# Shaping a nanobody against a Streptomyces transcriptional regulator

The target is a helix-turn-helix transcriptional regulator from Streptomyces, possibly just one domain of the protein.

Target sequence: MGLAERRRAVGYSQETLAHLLGVDRTTVGRWESGRVFPQPPQRRGLANALGLSLDELDCLPLGSRRPLGARPRNPRHRESPTR

Starting nanobody: QVQLVESGGGLVQAGGSLRLSCAASGSVSSDDVMGWYRQAPGKQRELVAAISGDGRTAYADSVKGRFTLSRDNAKNTVYLQMNSLKPEDTAVYYCNVETRFRYWGQGTQVTVSS

Here is the predicted structure of the unmutated complex.
């Protein structure tokens, strides 16, 4: 799933993740919307904070894929696989 | 594999303090983010505090100013100093290490009586 969903699954707010990475909360927001890509020095810290390899991070969708007007009902409450 | 050993929980009166410790061993890197989560009965587990390998911290809003997380990389140990405890802080506290496999400690009970 996307970056914002992974962040929430770990339990971080945007502010929490920003503090751990030493960036502004709005920078996290721009990453999640796909307007800005994490720069190479930021990617390792981001991967570490999210419990991902760099390859897994690079495969995450950055930006919204949410269809307008179609909101998924709450997915089953189970731990999501990391694949 | 990673082993996490937690200590320091207990019963304390409101306004009191506790210090939790979590020592990590095994395949843990000093670059891994470590943290504390808590789960009260009937509630979802929530982040309390996390610390990066280079010492940056983040806290849940409910504990900012009262809890301090620190890290001793030589011992792979994190410490959660909990001051000004409130009954709402009552929960099982879990240490974790963020890797591909999220590792958890056994949990330590913190009970704050009014």
């Amino acid at each position: 799933m996307g970056l914002a969903e992974r962040r929430r699954a770990v339990g971080y707010s945007q502010e929490t993740l920003a503090h751990l990475l030493g960036v502004d909360r709005t920078t996290v927001g721009r990453w999640e919307s796909g307007r800005v890509f994490p720069q190479p020095p930021q990617r390792r810290g981001l991967a570490n904070a999210l419990g991902l390899s760099l390859d897994e991070l690079d495969c995450l969708p950055l930006g919204s894929r949410r269809p307008l007007g179609a909101r998924p009902r709450n997915p089953r409450h189970r731990e999501s696989p990391t694949r | 594999q990673v082993q996490l050993v937690e200590s320091g929980g207990g019963l304390v009166q409101a306004g009191g303090s506790l210090r939790l410790s979590c020592a990590a061993s095994g395949s843990v890197s000093s670059d891994d983010v470590m943290g504390w989560y808590r789960q009260a009965p009937g509630k979802q587990r929530e982040l309390v505090a996390a610390i990066s390998g280079d010492g940056r911290t983040a806290y849940a809003d409910s504990v900012k100013g009262r809890f301090t997380l620190s890290r001793d990389n030589a011992k792979n140990t994190v410490y959660l100093q909990m001051n000004s405890l409130k009954p709402e802080d009552t929960a099982v506290y879990y240490c974790n290490v963020e890797t591909r496999f999220r590792y958890w400690g056994q949990g330590t009970q913190v009970t704050v009586s009014s």

The site combines helical target residues, including Val10, Thr16, Leu20, Leu21, Ala49 and Glu56, with loop residues Tyr12 and Gly22. The nanobody meets it with its framework and three binding loops, CDR1 to CDR3. Numbering runs sequentially along each chain, not by an antibody scheme.

All structures and binding effects here are computed, not measured, and may be mistaken. Each design mutates the current lead, the best binder so far, and is compared with it.

## 1. V33F

Binder Val33, in CDR1, rests against target Ala49. Does V33F leave binding intact?

Prediction: Yes, and it improves it. Phe33 keeps Ala49 and also reaches target Leu20, Leu21 and Asn48, probably covering nonpolar surface that valine is too short to bury. This becomes the current lead.

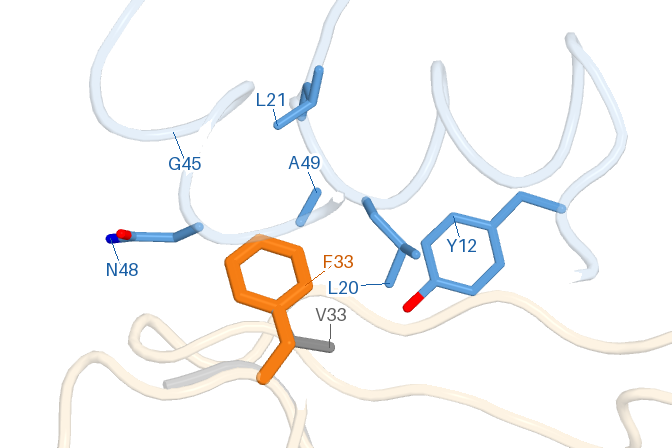
V33F near target Leu20, Leu21, Asn48 and Ala49, with the old side chain gray, the new one orange and target residues blue. Here and below, any dashes link polar atoms that lie close in one sampled model; the discussion ignores those that don't recur across predictions.

## 2. F33H and R56N

Binder Phe33 covers that patch, while CDR2 Arg56 lies against target Leu20, Leu21 and Gly22. Could F33H with R56N weaken the interaction?

Prediction: Yes, probably severely. No reliable binding pose emerges. A more polar ring and a shorter side chain may both cover the leucines poorly, but their effects cannot be separated.

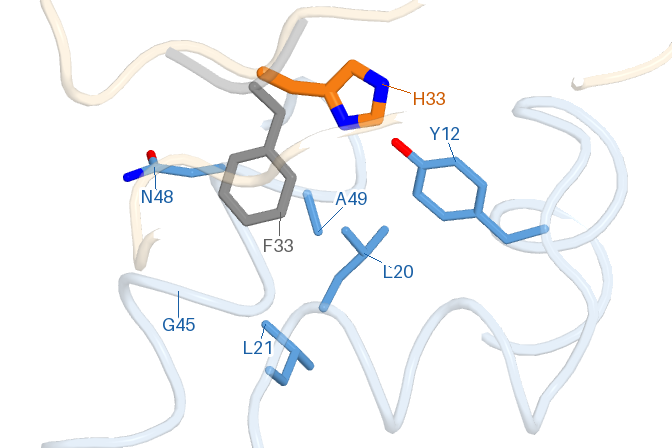
F33H laid onto the earlier design's pose, near target Leu20, Leu21 and Ala49.

## 3. D31G and F33L

In CDR1, Asp31 grazes target Asn48, and Phe33 contacts Leu20, Leu21, Asn48 and Ala49. What is the binding consequence of D31G with F33L?

Prediction: Greatly reduced binding, with no dependable placement on the target. Glycine may loosen the loop, or leucine may fit less well than the flat ring.

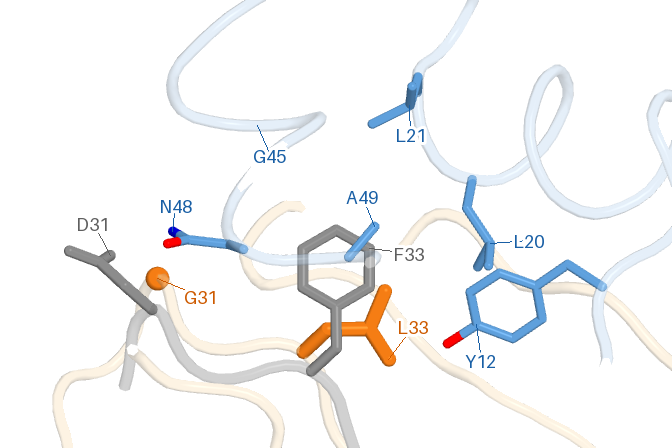
F33L and D31G with target Leu20, Leu21, Asn48 and Ala49.

## 4. D31S and E98V

Binder Asp31 skims target Asn48, and CDR3 Glu98 only brushes Val10, Tyr12 and Asn48 through Gly51. Is D31S with E98V likely to gain or lose affinity?

Prediction: Likely to gain affinity. Val98 packs against target Val10 and Leu50, framework Leu47 regains its starting contact with target Thr16, and Ser31 stays marginal. Removing a charge from nonpolar surroundings plausibly helps, though neither mutation is tested alone. Both enter the current lead.

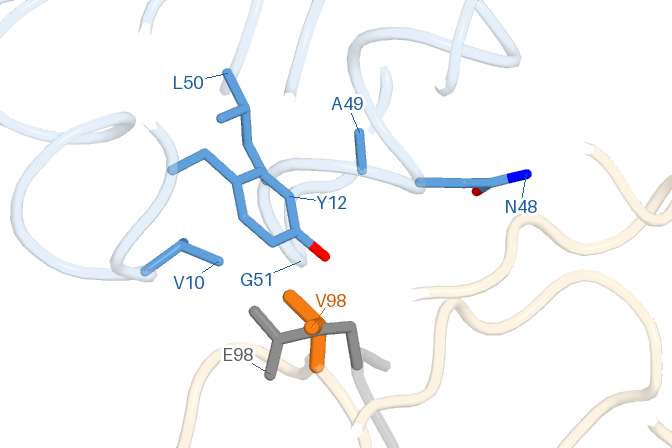
E98V among target Val10, Tyr12, Ala49 and Leu50.

## 5. D54E and T99G

CDR2 Asp54 has no lasting target contact, and CDR3 Thr99 lightly touches target Arg6 and Gly51. Do D54E and T99G make a better or a worse binder?

Prediction: A worse binder. Glu54 remains unengaged and Gly99 only grazes Gly51. Binder Arg100 loses its backbone hydrogen bond with Gly51 and its packing on target Glu56, suggesting that CDR3 shifts, though either mutation could be responsible.

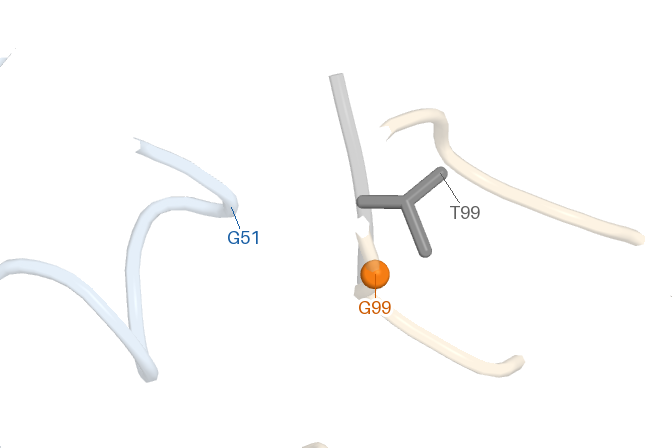
T99G beside target Gly51.

## 6. T57Y and V98A

CDR2 Thr57 skims target His19 and Leu20, while binder Val98 sits against target Val10 and Leu50. Do T57Y and V98A leave binding intact?

Prediction: No, they badly impair it, and the complex cannot be modelled with confidence. Alanine may leave a gap, and tyrosine may be too bulky for the interface edge.

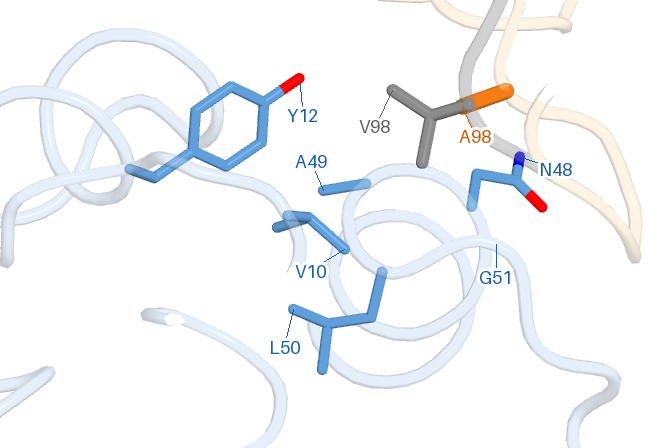
V98A near target Val10, Tyr12 and Leu50.

## 7. F101V and R102Q

In CDR3, Phe101 makes no consistent target contact. Arg102 now hydrogen-bonds to the backbone of target Ala9 and packs against Val10. Could F101V with R102Q weaken the interaction?

Prediction: Unlikely; the pair should strengthen it. Gln102 keeps both contacts and Val101 makes none, so the contacts do not explain the gain. Both mutations join the current lead.

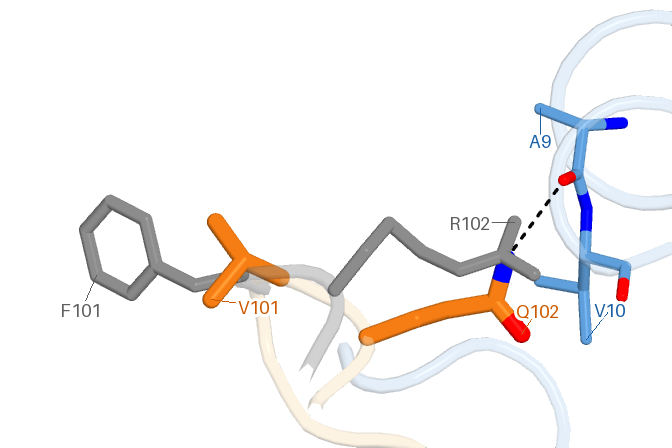
R102Q and F101V with target Ala9 and Val10.

## 8. F33L and R56T

Binder Phe33 and Arg56 share target Leu20 and Leu21, with Phe33 also on Asn48 and Ala49, and Arg56 on Gly22. How do F33L and R56T affect binding?

Prediction: Sharply reduced binding, without a trustworthy pose. Shrinking both side chains may uncover the leucines. F33L now appears in two poor designs, but never alone.

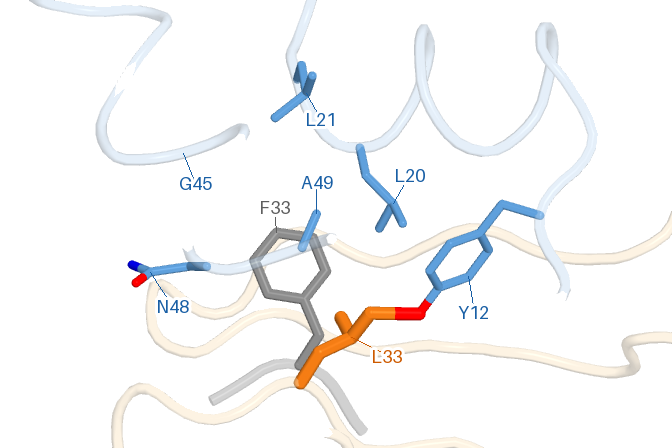
F33L facing target Leu20, Leu21, Asn48 and Ala49.

## 9. R100Y

CDR3 Arg100 packs against target Glu56 and forms a salt bridge with it, while its backbone hydrogen-bonds to target Arg6 and Gly51. Is R100Y likely to gain or lose affinity?

Prediction: Likely neither; affinity probably holds. Tyr100 keeps both backbone bonds and lies against target Leu52 and Glu56, which may offset the lost salt bridge. The current lead stays.

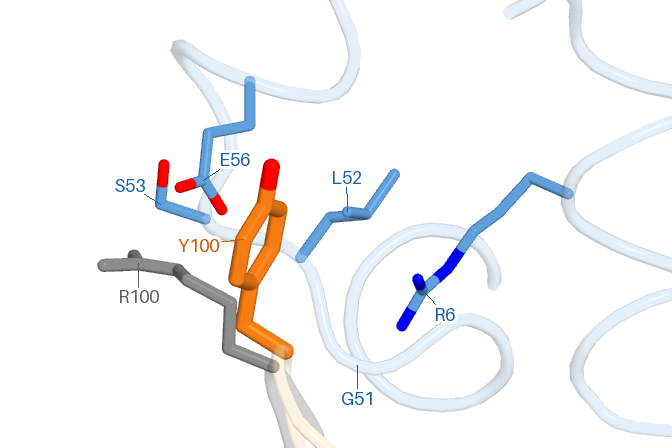
R100Y near target Arg6, Gly51, Leu52 and Glu56.

## 10. R100F

Binder Arg100 again starts with its links to target Arg6, Gly51 and Glu56. Does R100F make a better or a worse binder?

Prediction: Neither; it stays comparable. Phe100 makes the same contacts as Tyr100, so the tyrosine hydroxyl seems to add little. Arg100 is retained.

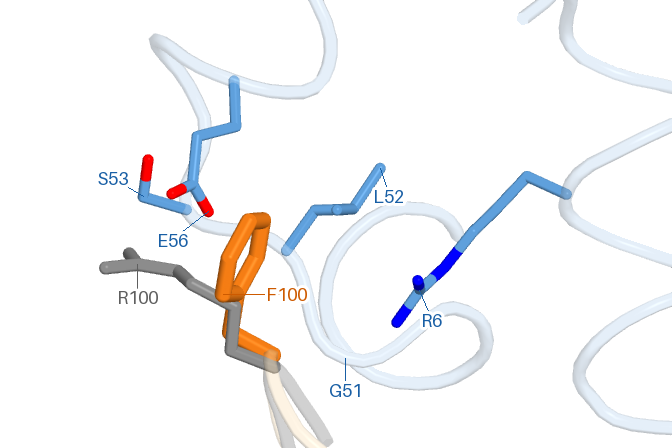
R100F near target Arg6, Gly51, Leu52 and Glu56.

## 11. S52Q and V98I

CDR2 Ser52 just reaches target Leu20, and binder Val98 contacts target Val10 and Leu50. Do S52Q and V98I leave binding intact?

Prediction: No, they impair it. Gln52 hydrogen-bonds to the Leu20 backbone, Ile98 trades Leu50 for Ala49, and binder Phe33 gains target Tyr12. However, the backbone bonds from binder Thr99 to target Arg6 and binder Arg100 to target Gly51 disappear. The added bulk may displace CDR3.

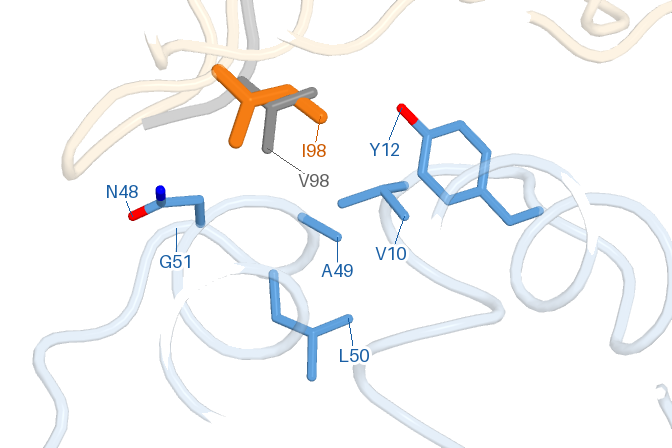
V98I among target Val10, Ala49 and Leu50.

## 12. A58Y and V98G

CDR2 Ala58 nestles against target Thr16 and Leu20, and binder Val98 against target Val10 and Leu50. Could A58Y with V98G weaken the interaction?

Prediction: Yes, probably drastically. No convincing pose is found. Tyrosine may crowd the target helix, while glycine removes the side chain that packs at position 98.

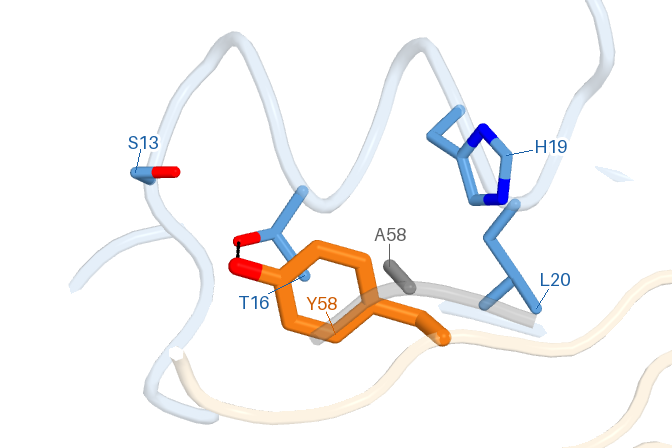
A58Y beside target Thr16, His19 and Leu20.

## 13. F33N

Binder Phe33 spans target Leu20, Leu21, Asn48 and Ala49. What does F33N alone do to binding?

Prediction: Essentially unaltered binding. Asn33 keeps Ala49 and hydrogen-bonds to target Tyr12, perhaps compensating for the lost packing. A ring is therefore not the only solution, although the current lead keeps Phe33.

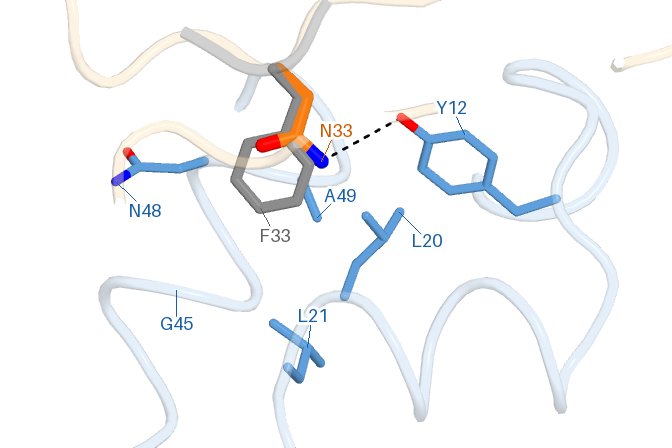
F33N near target Tyr12, Leu20 and Ala49.

## 14. Q102G

CDR3 Gln102 hydrogen-bonds to the target's Ala9 backbone and leans on Val10. Is Q102G likely to gain or lose affinity?

Prediction: Likely to lose a great deal. Gly102 makes no stable contact, and binder Leu47 slips off target Thr16. Arginine and glutamine both reach the target from here, so a long polar side chain probably helps seat the nanobody.

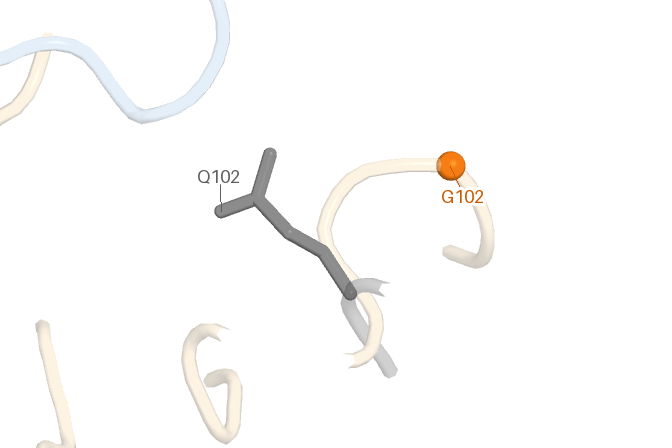
Q102G with the old binder laid onto the new pose and no target residue close enough to draw.

## 15. T57Y and R100F

Binder Thr57 grazes target His19 and Leu20, and binder Arg100 engages target Arg6, Gly51 and Glu56. Do T57Y and R100F make a better or a worse binder?

Prediction: A much worse binder. Tyr57 remains peripheral, and Phe100 only skims target Gly51, Leu52 and Ser53. Binder Ser52 gains target Leu20, but Val98 loses target Val10 and Thr99 its bond to target Arg6. Since R100F alone is tolerated, this implicates T57Y, at least in this pairing, perhaps through a shifted pose.

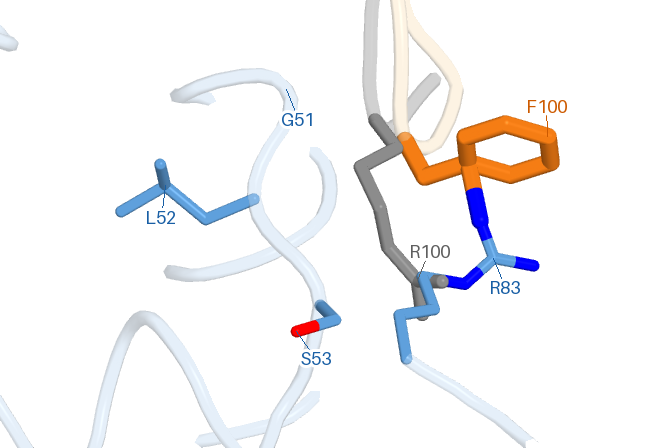
R100F near target Gly51, Leu52 and Ser53, with the old binder laid onto the new pose.

## 16. R100Q

Binder Arg100 pairs with target Glu56 and bonds through its backbone to Arg6 and Gly51. Does R100Q leave binding intact?

Prediction: Yes, essentially untouched. Gln100 keeps only the Arg6 bond, and binder Thr99 loses its own bond to that residue. The contacts do not explain this tolerance, but the salt bridge again looks dispensable. The current lead stands.

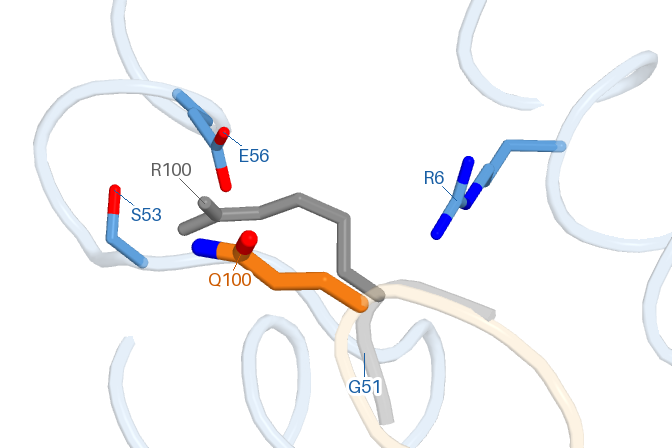
R100Q near target Arg6, Gly51 and Glu56.

## 17. D32S and T99G

CDR1 Asp32 has no persistent target contact, while the backbone of binder Thr99 hydrogen-bonds to target Arg6. Could D32S with T99G weaken the interaction?

Prediction: Unlikely; they should strengthen it. Gly99 preserves the bond and Ser32 stays unengaged, leaving the gain unexplained by contacts. T99G fares worse with D54E in an earlier lead, so its partner or background appears to matter. Both mutations enter the current lead.

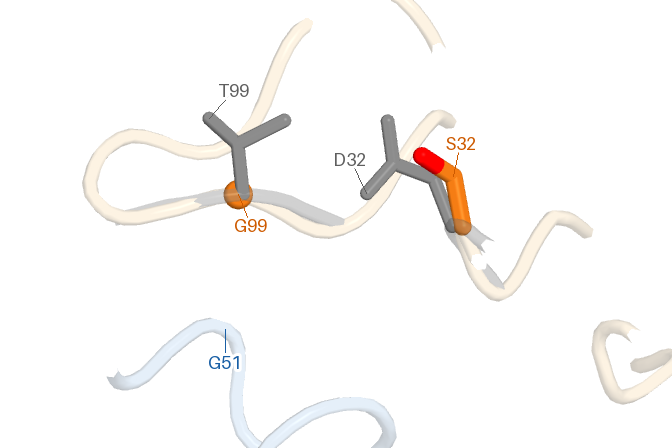
T99G and D32S with target Gly51.

## 18. A58Y and V98G

Binder Ala58 still contacts target Thr16 and Leu20, and binder Val98 target Val10 and Leu50. How do A58Y and V98G affect binding in this updated lead?

Prediction: Greatly reduced binding, again with no credible pose. The newer CDR1 and CDR3 evidently cannot offset the suspected crowding at position 58 or gap at 98.

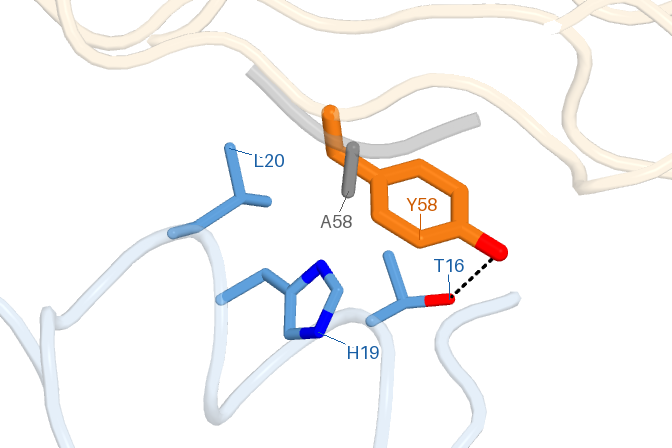
A58Y near target Thr16, His19 and Leu20.

## 19. V98Q and R100D

Binder Val98 touches target Val10 and Leu50, and binder Arg100 links to target Arg6, Gly51 and Glu56. Is V98Q with R100D likely to gain or lose affinity?

Prediction: Likely to lose substantially. Gln98 hydrogen-bonds to the target's Ala49 backbone and binder Ser31 to target Asn48, but Asp100 makes only glancing contacts. Binder Phe33, Ala50 and Gly99 lose target Leu21, Tyr12 and Arg6, respectively. Lost nonpolar packing and repulsion between Asp100 and Glu56 are both plausible causes.

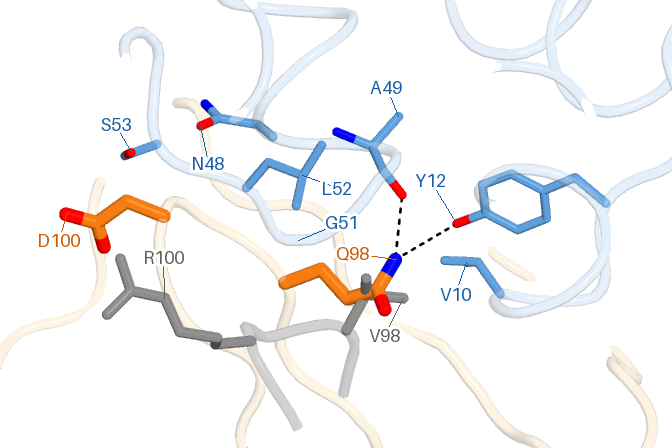
V98Q and R100D near target Val10, Ala49, Gly51 and Leu52.

## What the target wants

The best is design 17, carrying D31S, D32S, V33F, E98V, T99G, F101V and R102Q. It has a confidently modelled interface and is predicted to bind far better than the starting nanobody.

Final sequence: QVQLVESGGGLVQAGGSLRLSCAASGSVSSSSFMGWYRQAPGKQRELVAAISGDGRTAYADSVKGRFTLSRDNAKNTVYLQMNSLKPEDTAVYYCNVVGRVQYWGQGTQVTVSS

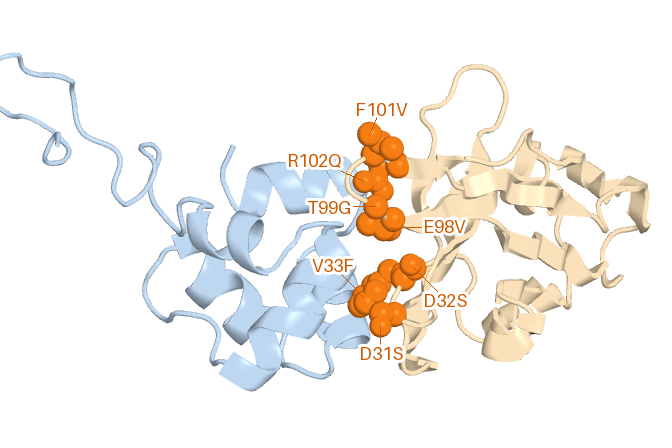
The whole final complex, with the target pale blue, the binder pale orange and side chains that differ from the start as orange spheres.

The predictions favor covering the target's nonpolar surface around Leu20. Binder Phe33, Ala50, Arg56 and Ala58 all contact it, while framework Leu47 packs against target Tyr12 and Thr16, and Tyr37 bonds to the target's Val10 backbone. Position 33 suits phenylalanine, or asparagine bonding to Tyr12.

In CDR3, they favor a compact hydrophobic valine at 98, against target Val10 and Leu50, and backbone bonds from positions 99 and 100 to target Arg6 and Gly51. Position 100 accepts arginine, glutamine, tyrosine or phenylalanine. Position 102 prefers a long polar side chain, although its contacts are not prominent in the final model.

The clearest things to avoid are glycine at 102 and, probably, tyrosine at 57. On weaker evidence from paired mutations, the predictions also discourage leucine or histidine at 33, shortening Arg56, tyrosine at 58, replacing Val98, and aspartate at 100 near target Glu56.